Fitting a nanobody to an eL8/eL30/eS12/Gadd45 domain

How can a binder cover exposed hydrophobic side chains while satisfying the charges and backbone groups between them? That is the problem posed by this site on the target, a ribosomal protein eL8/eL30/eS12/Gadd45 domain-containing protein. All structures and binding outcomes here come from computation, not experiment.

Target sequence: MNLLGLATRARKTVSGTELVIGEIKKGKLKCIIIASDLAENSHKEVLAALNDRPIPVVDAFSADEISQAVGKRRKVLALTDQGFAKALLAKIKEGV

Starting nanobody: EVQLLESGGGEVQPGGSLRLSCAASGSTLSRYYTSWYRQAPGKQREWVSTISRDGVTVYAESVKGRFTISRDNAKNTLYLQMSSLRAEDTAVYYCARADTRGGWIIPGPHYWGQGTLVTVKP

Predicted complex (target, then binder):
Amino acid sequence: MNLLGLATRARKTVSGTELVIGEIKKGKLKCIIIASDLAENSHKEVLAALNDRPIPVVDAFSADEISQAVGKRRKVLALTDQGFAKALLAKIKEGV
Amino acid sequence: EVQLLESGGGEVQPGGSLRLSCAASGSTLSRYYTSWYRQAPGKQREWVSTISRDGVTVYAESVKGRFTISRDNAKNTLYLQMSSLRAEDTAVYYCARADTRGGWIIPGPHYWGQGTLVTVKP
């Protein structure tokens, strides 16, 4: 969770479902984080927007955890920095 | 030792239906994003459909409305119901499981089955 806060303070995030969906085709998103408790329709909307793009999706964090890390109420977040994205994916892969 | 075993492929006429199965061992599929991919001769493997851990389904545009992905958690088995089949659906179909519980990428799964051949006669 510290990683999401660090990325936010470094201005390497896009937050909010509509903004993240809109940014998918611009090619700058390196990872999308969706709340583990996101409503089914919103979850489907984000996944459908990917449309075969190779952007990793992470759903290991609740909406509360995401909101706490970014300092406002958010259910969907994206990282724009490859370094932060690689670090997050590595932590999740190592977490059992 | 995650193993994925596809079955249910075969020959079918245009407009026909088939149901593919993917039985898993060494892993509980419901804890992961799981997917179907396909590869026609001479082409790159392409994504077909994915079901999330909590059951959200998504489809490639080419199969939307004709294919249905589902998962039977008690049998630890992933399915692909295919209907209104066309010649261009001819391919080897692969079952795939994401390599982490908290993520999924296209073409991302690291665990693949051996594939099952679907042939739609012209």

Numbering is sequential along each chain. Every replacement is in the binder, and each step is compared with the parent, the best design so far.

Step 1. Does p.Gly103Val improve, impair or maintain binding? Result: it likely improves it greatly. In CDR3, Gly103 only grazes target Val57, Val58 and Asp59, whereas valine rests against target Leu89 and Ile92. It probably covers a hydrophobic patch that glycine leaves open. This variant becomes the parent.

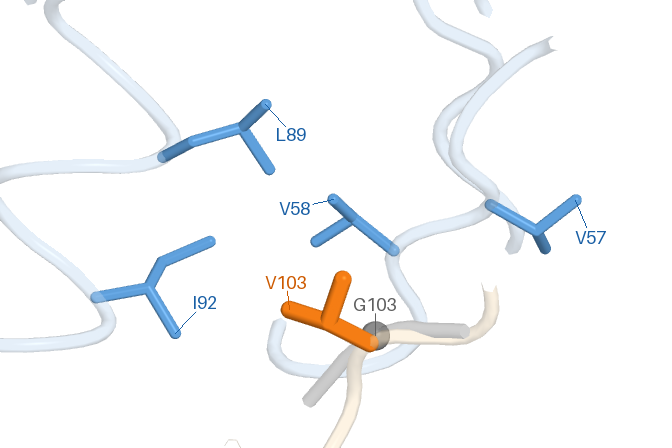
p.Gly103Val with target Val57, Val58, Leu89 and Ile92; the old residue is gray, the new orange and the target blue. These views use one predicted model apiece and draw its polar contacts as dashes; some don't hold up in repeat predictions, and the text doesn't count them.

Step 2. Up, down or flat: how does p.Val56Thr + p.Thr100Pro + p.Trp104Ile affect binding? Result: predicted to go sharply down. Isoleucine keeps Trp104's backbone hydrogen bond to target Val57 but loses target Leu47 and Leu50. Pro100 leaves target Lys93, and Thr56 trades target His43 for Asn41. The binder shifts, breaking its Asp99 salt bridge to target Lys93. Losing the large ring may matter, but no replacement is isolated.

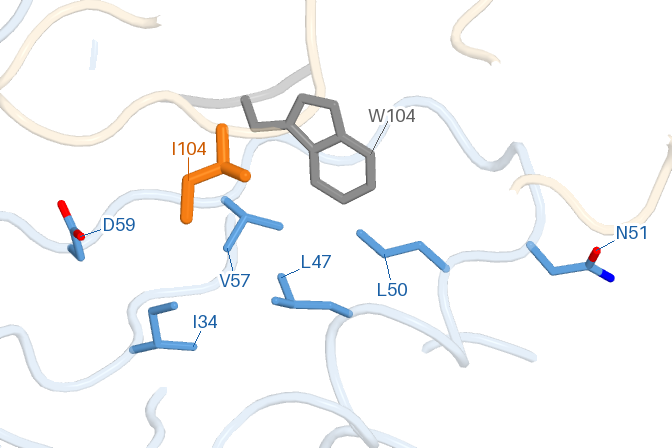
p.Trp104Ile with target Ile34, Leu47, Leu50 and Val57.

Step 3. Would swapping in p.Arg53Ser + p.Val58Lys + p.Gly102Ile be an upgrade? Result: no, a large predicted downgrade. In the parent, Arg53 forms a salt bridge with target Asp59, Gly102 pairs with that residue's backbone, and binder Val58 touches target Leu47. The variant cannot be placed reliably, so its contacts are unknown.

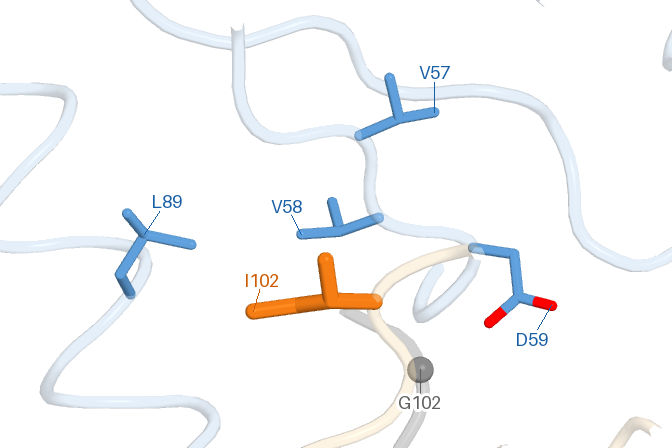
p.Gly102Ile with target Val57, Val58, Asp59 and Leu89.

Step 4. Would p.Thr100Tyr be a gain or a loss for binding? Result: a predicted loss. Either CDR3 side chain lies against target Lys93, but with tyrosine, binder Asp99 loses its salt bridge to that lysine and binder Ile106 leaves target Asp52. The bulky ring may unsettle the loop.

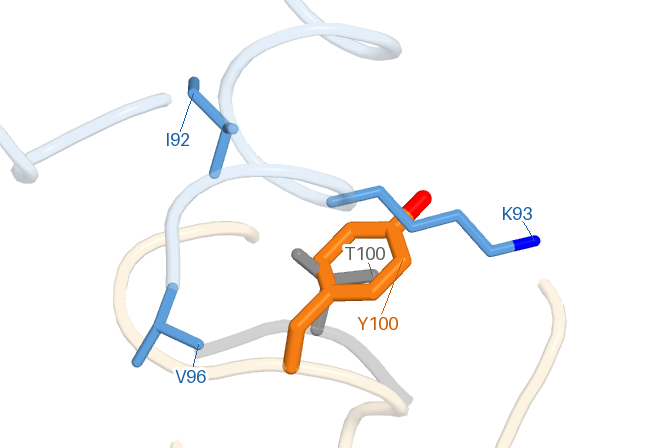
p.Thr100Tyr with target Ile92, Lys93 and Val96.

Step 5. Does p.Tyr59Thr compromise binding? Result: no, modelled binding is about intact. Tyr59 in CDR2 only brushes target Asn51, so there seems little to lose. Threonine makes no lasting contact, although binder Thr57 gains a backbone hydrogen bond to target Lys44. The parent stays.

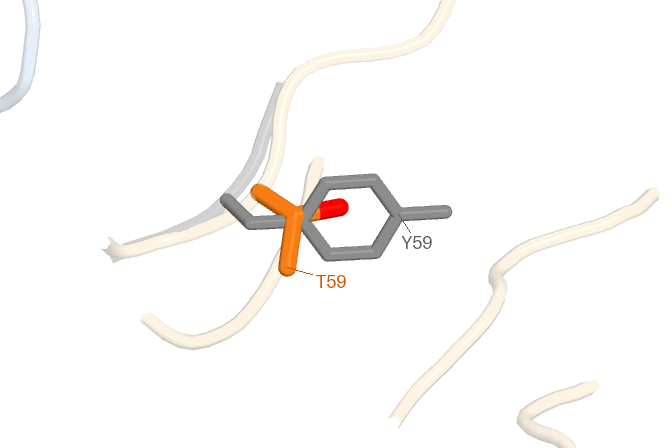
p.Tyr59Thr, with no target residue near enough to draw.

Step 6. Does p.Arg101Lys improve the fit to the target? Result: no, predicted binding is essentially unchanged. Arg101 in CDR3 leans on target Val96, while lysine keeps the charge and only skims target Ile92 and Val96. That packing appears dispensable, and the parent is retained.

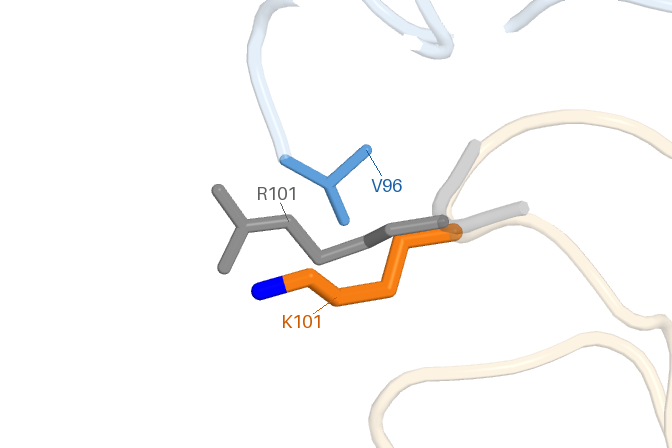
p.Arg101Lys with target Val96.

Step 7. Is p.Arg53Trp + p.Arg101Lys + p.Gly102Ile expected to improve, impair or maintain binding? Result: it likely impairs it severely. No dependable bound arrangement emerges. Lys101 is tolerated alone, so suspicion falls on the others: tryptophan lacks Arg53's charge for target Asp59, and isoleucine may crowd the backbone pairing that Gly102 makes.

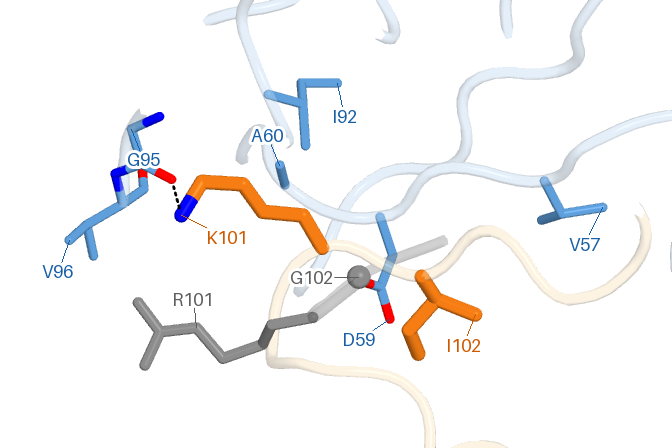
p.Arg101Lys + p.Gly102Ile with target Val57, Asp59, Ile92 and Val96.

Step 8. Does binding go up, down or stay flat with p.Asp54Ser + p.Val58Ala + p.Ile106Leu? Result: down, by prediction. Ser54, like the aspartate, hardly reaches the target. Ala58 still meets target Leu47, Leu106 loosens the contact with target Asp52, and binder Val56 picks up target Glu40. Thinner packing is a plausible cause, though the replacements cannot be separated.

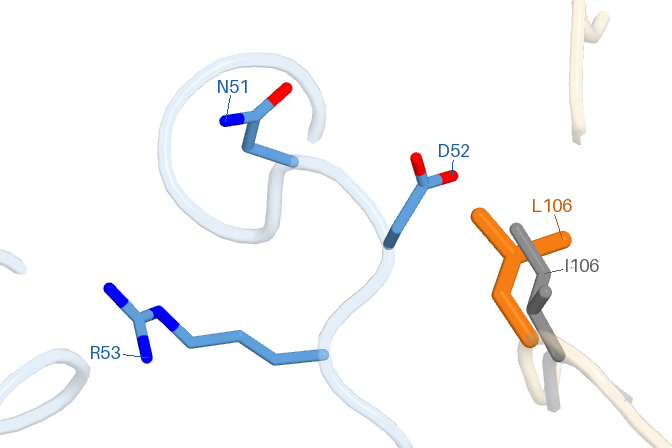
p.Ile106Leu with target Asn51, Asp52 and Arg53.

Step 9. Suppose p.Ser52Asn is swapped in: is that an upgrade? Result: no, a computed downgrade. Both serine and asparagine at this CDR2 position make only glancing contact with target His43, so the contacts do not explain the loss.

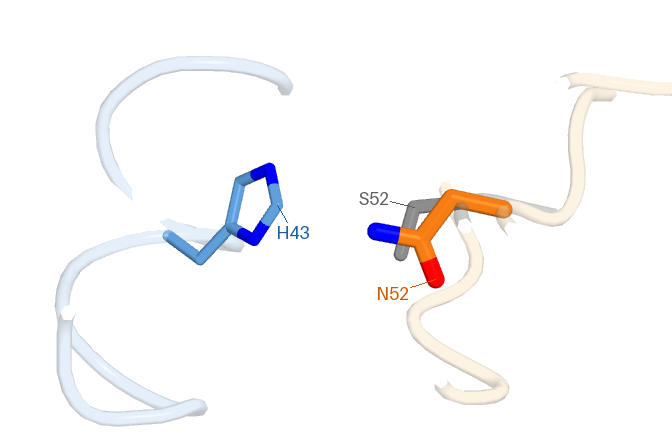
p.Ser52Asn with target His43.

Step 10. Is p.Val56Glu a gain or a loss? Result: a large predicted loss. Val56 in CDR2 sits against target His43 and Lys44. Glutamate keeps these neighbours but brings a negative charge close to target Glu40, which probably repels it. Binder Asp54 gains a hydrogen bond to target His43, while binder Ile106 leaves target Asp52.

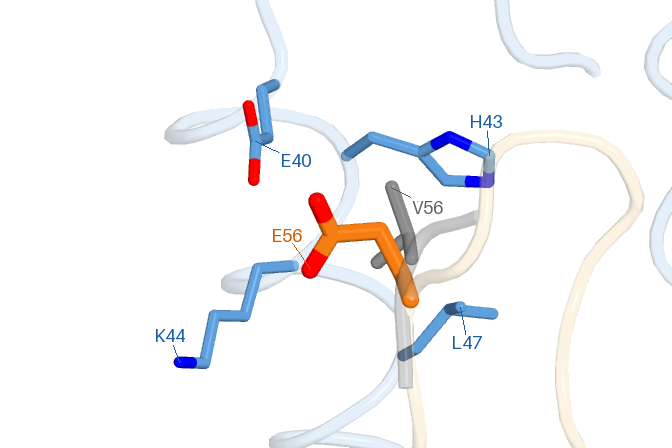
p.Val56Glu with target Glu40, His43, Lys44 and Leu47.

Step 11. Is binding compromised by p.Tyr33His + p.Tyr59Ala + p.Arg101Leu? Result: yes, badly so in the prediction. The variant's placement is too uncertain to assign contacts. In the parent, Tyr33 of CDR1 hydrogen-bonds to target His43 and Asp59. Since binder positions 59 and 101 tolerate other replacements, losing Tyr33 is the likeliest cause, though unproven.

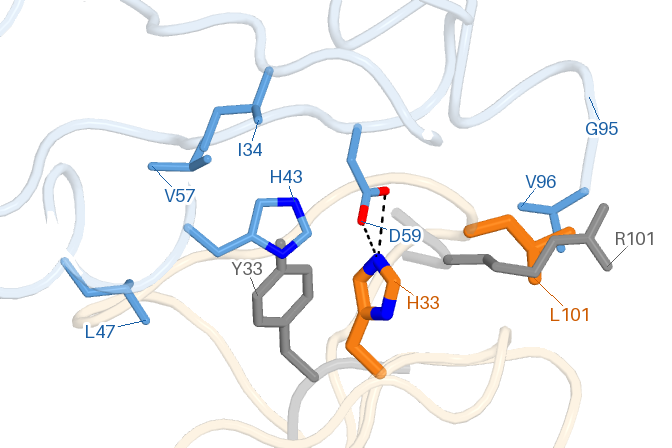
p.Tyr33His + p.Arg101Leu with target His43, Asp59 and Val96.

Step 12. Does p.Val58Leu improve complementarity? Result: no, modelled binding worsens. Both CDR2 side chains meet target Leu47, so the contacts offer no clear reason. Valine's compact, branched shape may simply fit better.

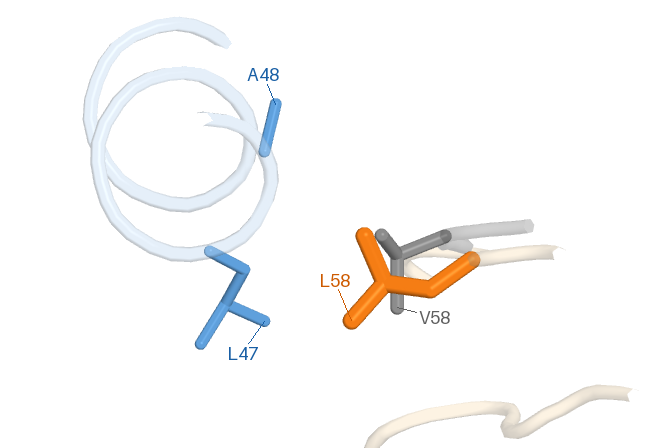
p.Val58Leu with target Leu47 and Ala48.

Step 13. Will p.Arg101Met improve, impair or maintain binding? Result: it likely maintains it. Methionine gives up target Val96 and just grazes target Ile92, and binder Arg53 loses its hydrogen bond to the target Asp59 backbone. A charge at position 101 seems unnecessary. The parent stays.

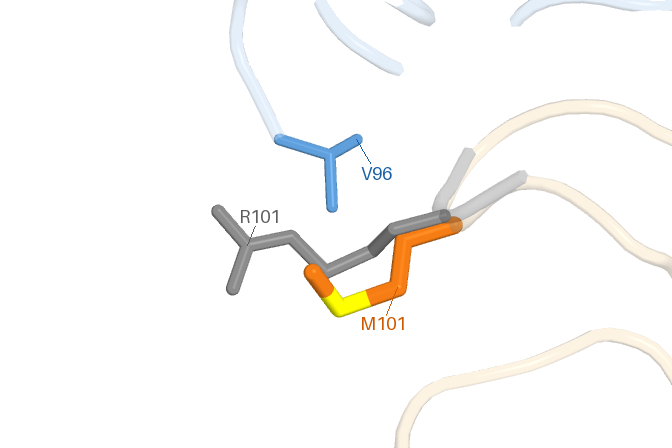
p.Arg101Met with target Val96.

Step 14. Up, down or flat: where does p.Tyr33Arg take binding? Result: far down, as computed. Tyrosine's ring and hydroxyl engage target Asp59, with a hydrogen bond to target His43 too; arginine yields no trustworthy placement. An opposite charge apparently cannot substitute for that geometry.

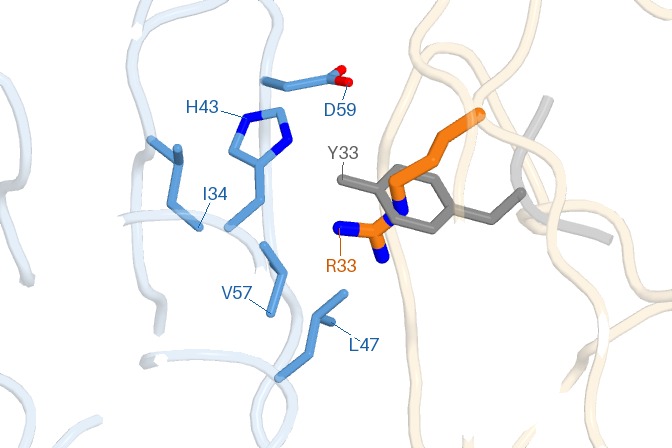
p.Tyr33Arg with target Ile34, His43, Leu47 and Asp59.

Step 15. Would p.Val58Phe + p.Thr100Pro + p.Trp104Ile be an upgrade? Result: no, a steep predicted downgrade. The parent's residues here cover target Leu47, Leu50, Val57 and Lys93, and the variant finds no convincing position. It shares Pro100 and Ile104 with step 2, which casts doubt on that pair without separating them.

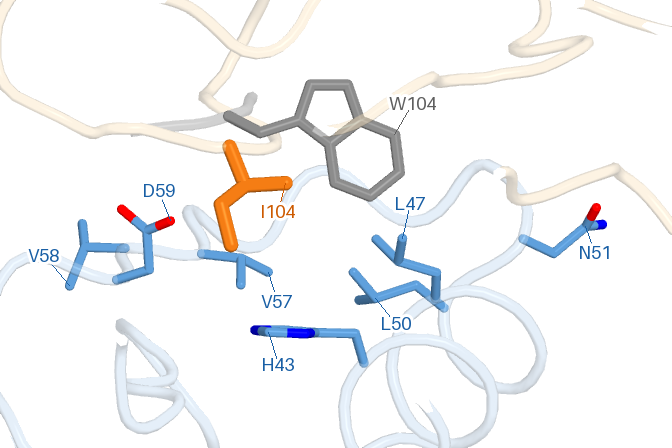
p.Trp104Ile with target Leu47, Leu50 and Val57.

Step 16. Would p.Asp54Gly + p.Tyr59Trp + p.Pro107Gly bring a gain or a loss? Result: a large predicted gain. Where Tyr59 only brushes target Asn51, tryptophan lies against target Lys44, and a broad aromatic ring suits lysine's long, charged side chain. Neither glycine holds a steady contact, though both may relax their loops. Binder Val56 gains target Glu40, and binder Thr57 a backbone hydrogen bond to target Lys44, but each contact appears earlier without a gain. No replacement can take sole credit, and all are kept.

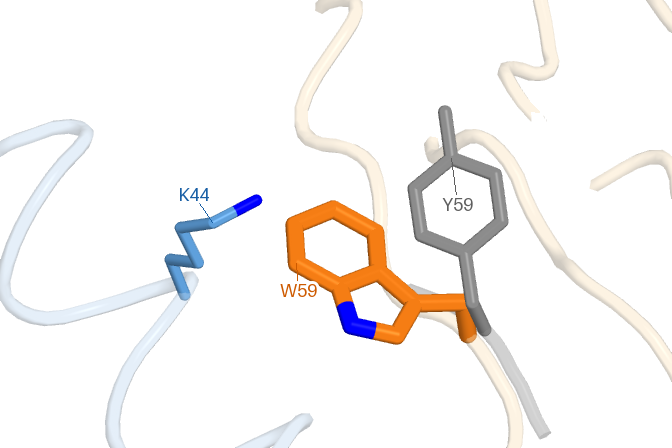
p.Tyr59Trp with target Lys44.

The best design carries p.Asp54Gly + p.Tyr59Trp + p.Gly103Val + p.Pro107Gly and is predicted to bind far better than the start, with a confidently modelled interface.

Final sequence: EVQLLESGGGEVQPGGSLRLSCAASGSTLSRYYTSWYRQAPGKQREWVSTISRGGVTVWAESVKGRFTISRDNAKNTLYLQMSSLRAEDTAVYYCARADTRGVWIIGGPHYWGQGTLVTVKP

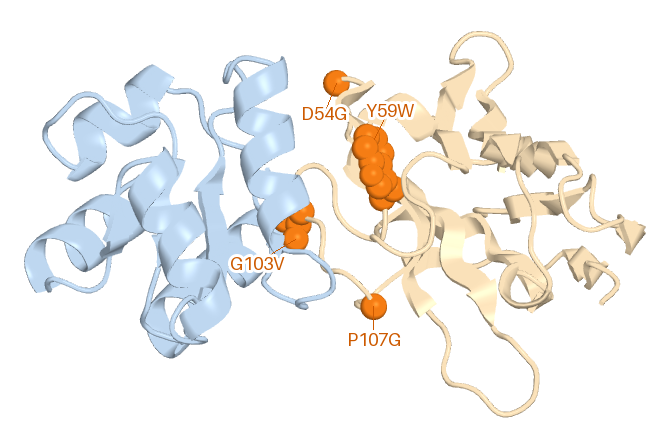
The final complex, target pale blue and binder pale orange, with side chains that differ from the start as orange spheres.

The predictions favor a CDR3 that pairs its backbone with target Val57 and Asp59, through Trp104 and Gly102, and covers the hydrophobic surface nearby. Binder Val103 against target Leu89 and Ile92 is the clearest single gain, while the large Trp104 ring spans target Leu47 and Leu50. Among polar contacts, they favor binder Tyr33 for target His43 and Asp59, and the better designs keep salt bridges from binder Arg53 to target Asp59 and binder Asp99 to target Lys93.

In CDR2 they favor small Ser52, uncharged Val56, compact Val58 and, in company with glycines at 54 and 107, aromatic Trp59. Binder position 101 is permissive. They disfavor an acid at binder position 56, a bulky ring at 100, the loss of Tyr33, and combinations that replace Arg53, Gly102 or Trp104.